# Substitutions in a minibinder against a carboxymuconolactone decarboxylase family protein

The target is a carboxymuconolactone decarboxylase family protein from the Terrabacteria group.

Target sequence: MPRLPLLPAEAEDEAVAEAFRTFREEGREPIALYRTLAHAPRMLRAFSATARGVRHDAGTPRALRELVILRTAELTGSVYEYSHHWPMAVSVGVSEEKLGALSSWETSDLFSASERAALRCADEVHRVGVTDETFAELQAHFDSEAVIEVVLTAAFYQAVARTLQALAIEVEPAYERYVPAWER

Starting binder sequence: SEEIRKLFNEYVEEIAKKYGMSLQFLQEIFMDGVYSLKKDLKREGKEIDEFPVIEKVAARFFKAFDSRN

Computed backbone of the complex, before any changes:
Amino acid sequence: MPRLPLLPAEAEDEAVAEAFRTFREEGREPIALYRTLAHAPRMLRAFSATARGVRHDAGTPRALRELVILRTAELTGSVYEYSHHWPMAVSVGVSEEKLGALSSWETSDLFSASERAALRCADEVHRVGVTDETFAELQAHFDSEAVIEVVLTAAFYQAVARTLQALAIEVEPAYERYVPAWER
Amino acid sequence: SEEIRKLFNEYVEEIAKKYGMSLQFLQEIFMDGVYSLKKDLKREGKEIDEFPVIEKVAARFFKAFDSRN
């Protein structure tokens, strides 16, 4: 059961309207996460700006960042985060074979050395903190800008997953077909 | 161009119909795929030809969604 009601898609608050604009311009309903965070309009504005930056305004390949996001969803058990990002990952070129192997990426041959470095970083962000060995592995494949992008993508989506769980936000009907195998 | 826009719309409509997806949702994520592939090609120093880009993104959807069924 959701812990807070979803606020209306028709926003009167200027900050909420700004955060909803992308959805409304595409003729879509704002997603449940945004309609819940709309209870705190200024926080929603800041959140949405960061989310857009991680999704769209980065130099690393989008497919790499979606792998990090989906791995973070696996690690946190976030059905919502996984279901929303699975079709996005497909669109930006993550293969079905990679998606199926992500939960066992360490023993899979499907991931490049740079992808493995990013995934190890995501795992260590989840657990406690990134080790010196993993950070050196990142630097072997990524410049400083890309290192920040990998780290911040993992850390931001930890915050997203934990927010979703704390507020008990449920998967919308349009995304139910993308739920992970552990939910089915 | 008009031909490129027409191809984009035809694939989006075909995929939405085949897999029962919301047209508006698919338009968004298909465009994300197109932009992402164009950025990858630019990063690799390659020429961007929009027809192959759109066809490749569509193929990603066909392959992934057929496999899921």

All structures and binding effects described here are predicted by computation, not measured in a laboratory.

## F65A

True or false: compared with the starting binder, F65A changes binding very little.

Prediction: False; binding deteriorates sharply. In the binder's third helix, F65 rests against target W86 and Y178. With alanine there, the binder cannot be placed reliably on the target, which suggests that this aromatic cluster is an anchor. The starting binder remains the parent sequence, on which the next variant is built.

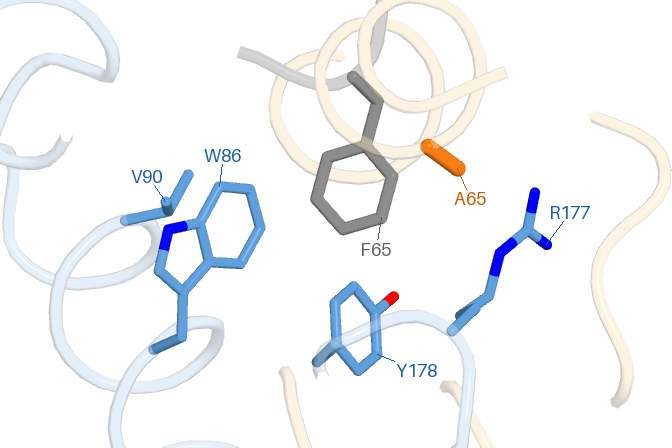
F65A beside target W86, V90, R177 and Y178, with the old side chain gray, the new one orange and target residues blue. These views use one predicted model apiece and draw its polar contacts as dashes; some don't hold up in repeat predictions, and the text doesn't count them.

## Q24E+K46E

Is the Q24E+K46E variant expected to keep, gain or lose binding?

Prediction: Likely to lose binding. Binder position 24, in the second helix, touches target G27 before and after, while loop position 46 has no lasting contact in either form. Elsewhere, binder R68 gains target Y178 and binder R43 loses target P61. Added negative charge near target E26 may be unwelcome, but neither substitution can be singled out. Both are dropped.

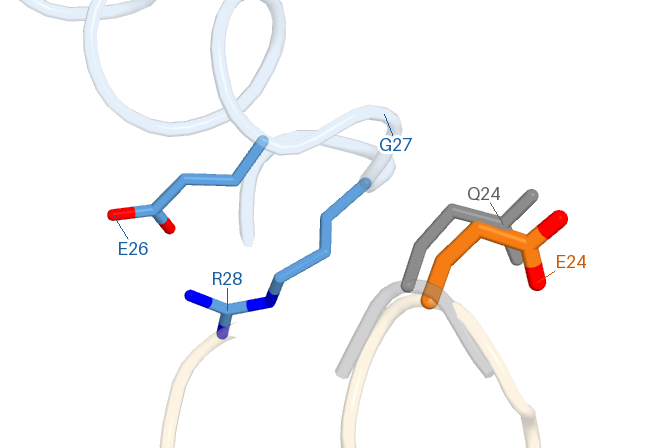
Q24E with target E26, G27 and R28.

## E28F

Any binding penalty from E28F?

Prediction: None; it is a bonus. Binder E28, in the second helix, forms salt bridges with target R28 and R55, but also lies against the negatively charged target E26. Phenylalanine gives up the bridges and lies along target E26 and R28. Relief from repulsion, together with a broad nonpolar face, plausibly outweighs the lost ion pairs. E28F joins the parent sequence.

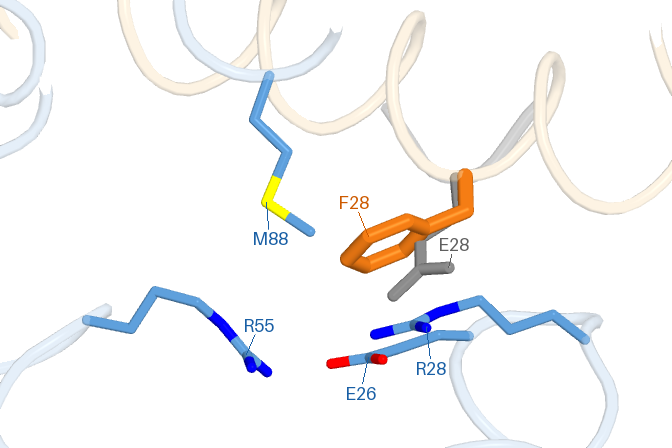
E28F with target E26, R28, R55 and M88.

## I29V

How would you characterise the effect of I29V on binding?

Prediction: Unfavourable; binding suffers. Binder I29, in the second helix, touches target P87 and makes a backbone hydrogen bond to target S91. Valine keeps the bond but, being one carbon smaller, no longer reaches the proline. That lost hydrophobic contact is the likely cost, and the parent sequence keeps I29.

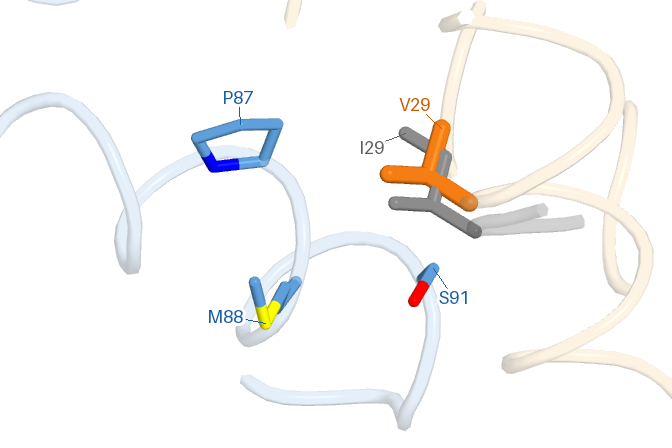
I29V with target P87, M88 and S91.

## M21K+I29T

What is the likely effect of M21K+I29T?

Prediction: Likely a large loss in binding. In the parent sequence, loop residue M21 only grazes target R177 and Y178, while binder I29 engages target P87 and S91. The variant has no dependable bound arrangement. Threonine is smaller and more polar than isoleucine, and lysine could bring positive charge near target R177, so either substitution or both may be responsible. Neither is kept.

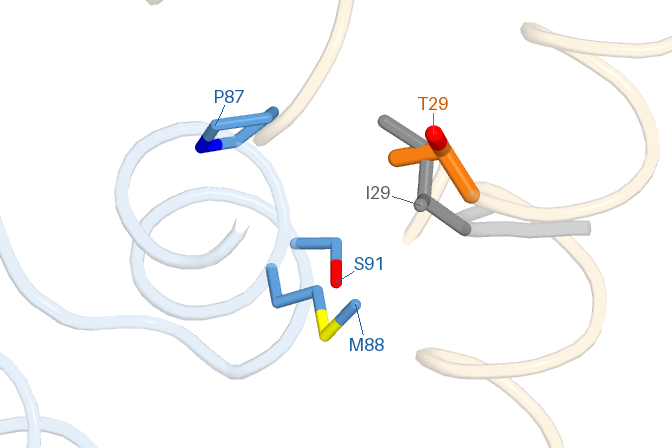
I29T with target P87, M88 and S91.

## R60F

True or false: compared with the parent sequence, R60F changes binding very little.

Prediction: True. Binder R60, in the third helix, hydrogen-bonds to the backbone of target S91 and touches target G93. Phenylalanine trades that bond for packing across target V90, V92 and G93.

The second helix adjusts too. Binder Y35 meets target H56, binder S36 bonds to target R62, and binder L37 replaces S36 against target V92, while binder I29 and G33 lose their backbone bonds to target S91. Gains and losses appear to cancel, and the parent sequence stands.

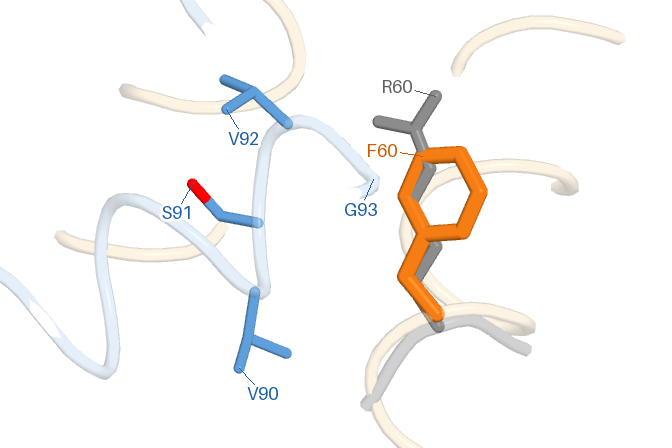
R60F with target V90, S91, V92 and G93.

## S22D+R60N

Would you expect the S22D+R60N variant to keep, gain or lose binding?

Prediction: Likely to gain binding. Binder loop position 22 has no persistent contact before or after. Binder N60, with its short neutral amide, keeps arginine's bond to the target S91 backbone and its contact with target G93.

The differences lie elsewhere. Binder F28 reaches target M88, binder Y35 meets target H56, and binder S36 leaves target V92 to bond with target R62. Binder I29 and G33 give up their backbone bonds to target S91. The second helix may be settling more comfortably, though the credit cannot be assigned to one substitution. Both enter the parent sequence.

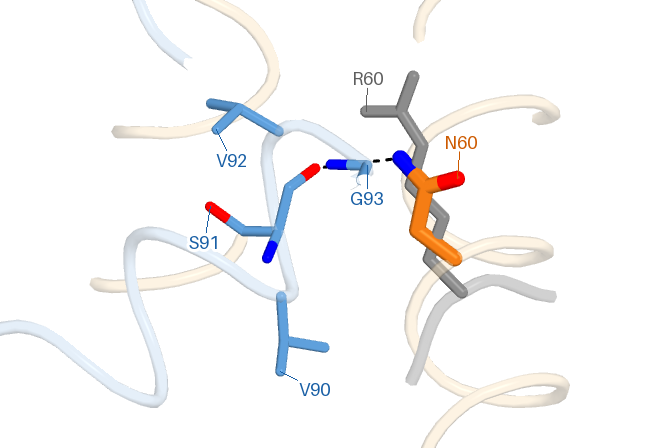
R60N with target V90, S91, V92 and G93.

## R68A

Does R68A carry a binding penalty?

Prediction: None, and no bonus either. In the binder's tail, R68 now touches target E96 and makes a backbone hydrogen bond to it, but also sits near the like-charged target R184. Alanine makes no lasting contact. Losing an attraction along with a repulsion may explain the even result. The parent sequence retains R68.

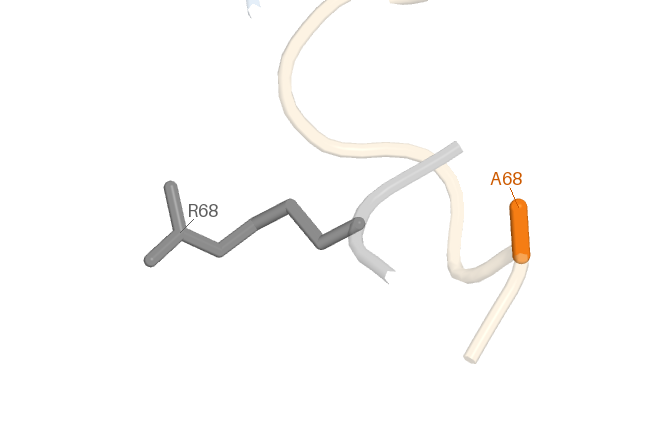
R68A, with the old binder laid onto the new pose and no target residue near enough to draw.

## G33L

How would you describe the effect of G33L on binding?

Prediction: Strongly unfavourable; binding suffers greatly. Binder G33, in the second helix, lightly brushes target S91 and V92. With leucine, no convincing complex emerges. Glycine has no side chain, so it probably allows a close approach that leucine obstructs. The substitution is discarded.

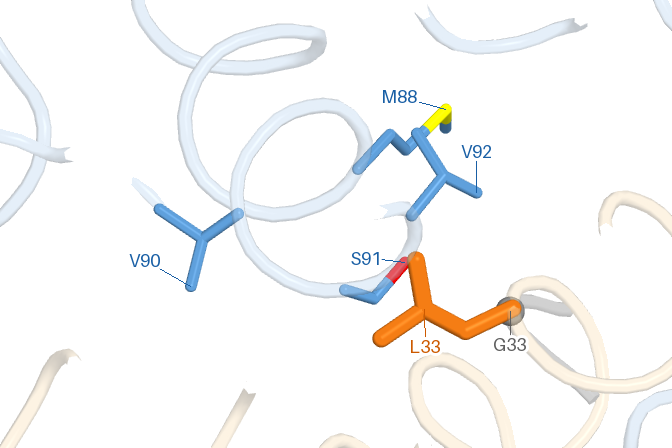
G33L laid onto the earlier design's pose, with target M88, V90, S91 and V92.

## G33Y

What is G33Y likely to do to binding?

Prediction: Likely a large loss. Tyrosine puts a rigid ring where binder G33 skims target S91 and V92, and the binder again finds no reliable placement. Since aliphatic and aromatic replacements both fare badly, lack of room is the simplest inference. G33 stays in the parent sequence.

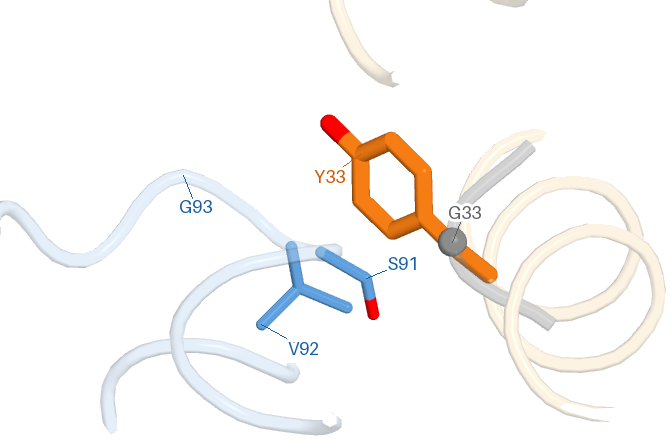
G33Y with target S91, V92 and G93.

## D40E+N60R

True or false: D40E+N60R leaves binding much as it is in the parent sequence.

Prediction: False; binding deteriorates. Binder D40, in the second helix, touches target P61 and hydrogen-bonds to the backbone of target R62, whereas the longer glutamate holds neither contact. Arginine at binder position 60 keeps asparagine's contacts with target S91 and G93.

Binder F28, Y35 and S36 lose their respective contacts with target M88, H56 and R62. In exchange, binder I29, S36 and R68 regain target S91, V92 and R177. This partial return to the earlier arrangement may matter, as may the loss of aspartate's fit, but the effects cannot be separated. Neither substitution is kept.

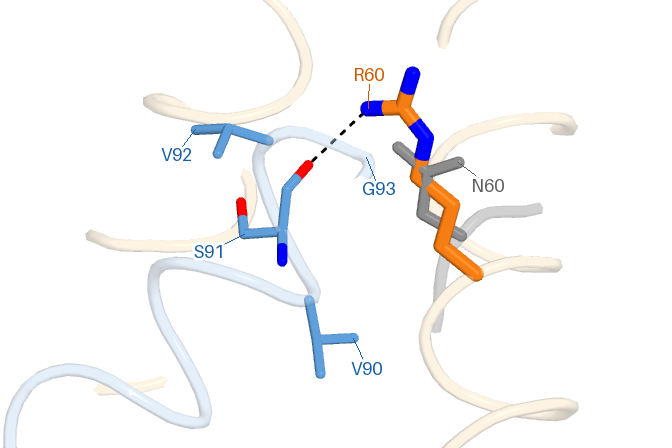
N60R with target V90, S91, V92 and G93.

## F28Y

Should the F28Y variant keep, gain or lose binding?

Prediction: Likely to keep it. Either ring at binder position 28 lies against target E26, R28 and M88. Tyrosine adds a hydrogen bond to target R28 without evident benefit, perhaps because it merely replaces bonds to water. The parent sequence keeps phenylalanine.

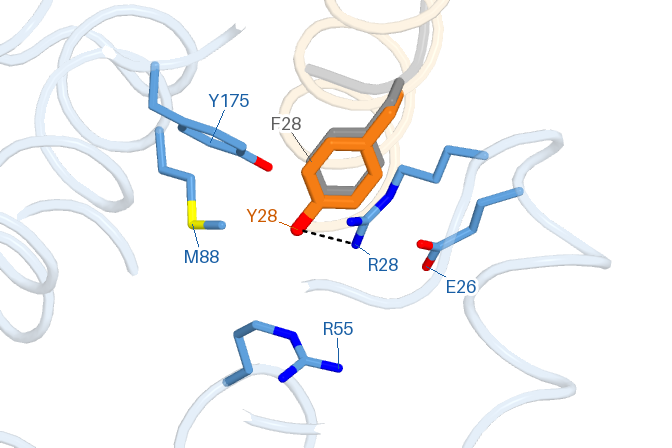
F28Y with target E26, R28, R55, M88 and Y175.

## N60D

Any binding penalty from N60D?

Prediction: Yes, a heavy one. Aspartate loses the bond from binder N60 to the target S91 backbone and only grazes target V90 and G93. New contacts from binder S67 to target E96, and from binder R68 to the backbone of target R177 and V179, do not compensate.

Phenylalanine also lacks the S91 bond yet is tolerated in an earlier parent sequence. The likelier trouble is therefore a negative charge beside backbone carbonyls, with little packing in return. N60D is dropped.

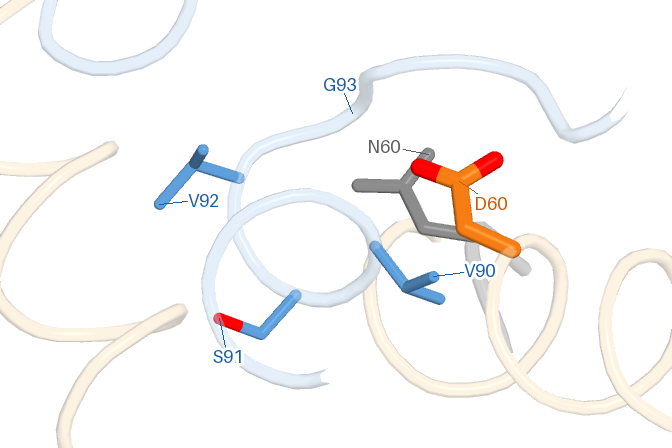
N60D with target V90, S91, V92 and G93.

## F25L

How would you characterise the effect of F25L on binding?

Prediction: Favourable; binding improves. Binder F25, early in the second helix, contacts target P87, Y175 and Y178. Leucine keeps Y175 and exchanges the others for target A174. Binder D22 now also meets target A174, and binder V57 meets target S91. A smaller hydrophobic side chain may let the surrounding surfaces fit more closely. F25L enters the parent sequence.

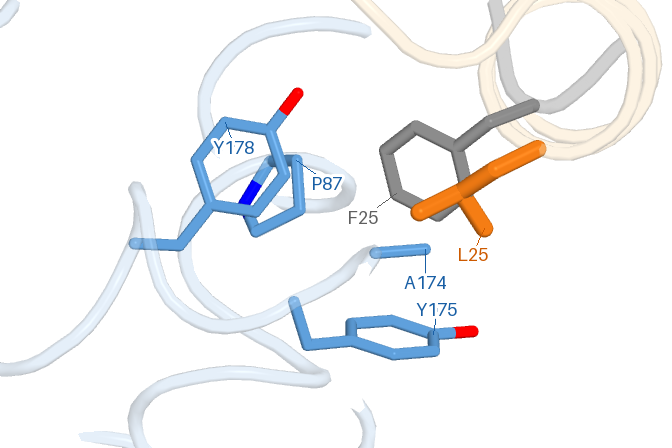
F25L with target P87, A174, Y175 and Y178.

## S1G

What is the likely effect of S1G?

Prediction: Likely no real change. The binder's first residue has no stable contact with the target as serine or as glycine, so there seems little to gain or lose. The parent sequence is unchanged.

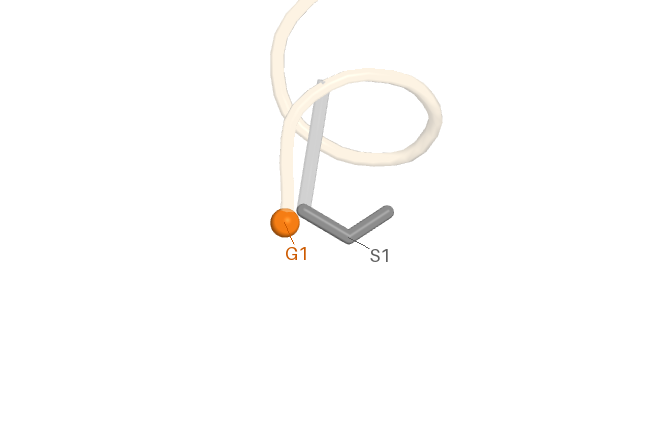
S1G, with no target residue near enough to draw.

## The resulting design: S22D+F25L+E28F+R60N

The best design overall is predicted to bind far better than the starting binder, and its interface is modelled with confidence.

Final binder sequence: SEEIRKLFNEYVEEIAKKYGMDLQLLQFIFMDGVYSLKKDLKREGKEIDEFPVIEKVAANFFKAFDSRN

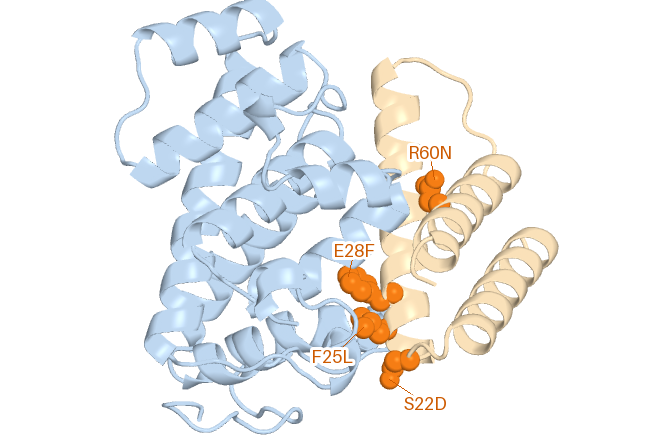
The whole final complex, with the target pale blue, the binder pale orange and side chains that differ from the start as orange spheres.

## What this target wants from a binder

The predictions favour a hydrophobic centre with carefully sized side chains. On the binder, that means F65 against target W86 and Y178, I29 reaching target P87, and leucine rather than phenylalanine at position 25 beside target A174 and Y175. At binder position 28, phenylalanine or tyrosine suits target E26, R28 and M88. Glycine is favoured at binder position 33, opposite target S91 and V92.

Polar contacts border this centre in the final model. Binder D32 pairs with target R55 and R62, binder K39 pairs with target D57, and binder S36, D40 and R43 add hydrogen bonds, although none of these is tested alone. Binder N60, adopted together with D22, bonds to the target S91 backbone.

The predictions argue against bulk at binder position 33, aspartate at 60, a shorter side chain at 29 and removal of the ring at 65. Binder positions 1 and 68 appear more forgiving.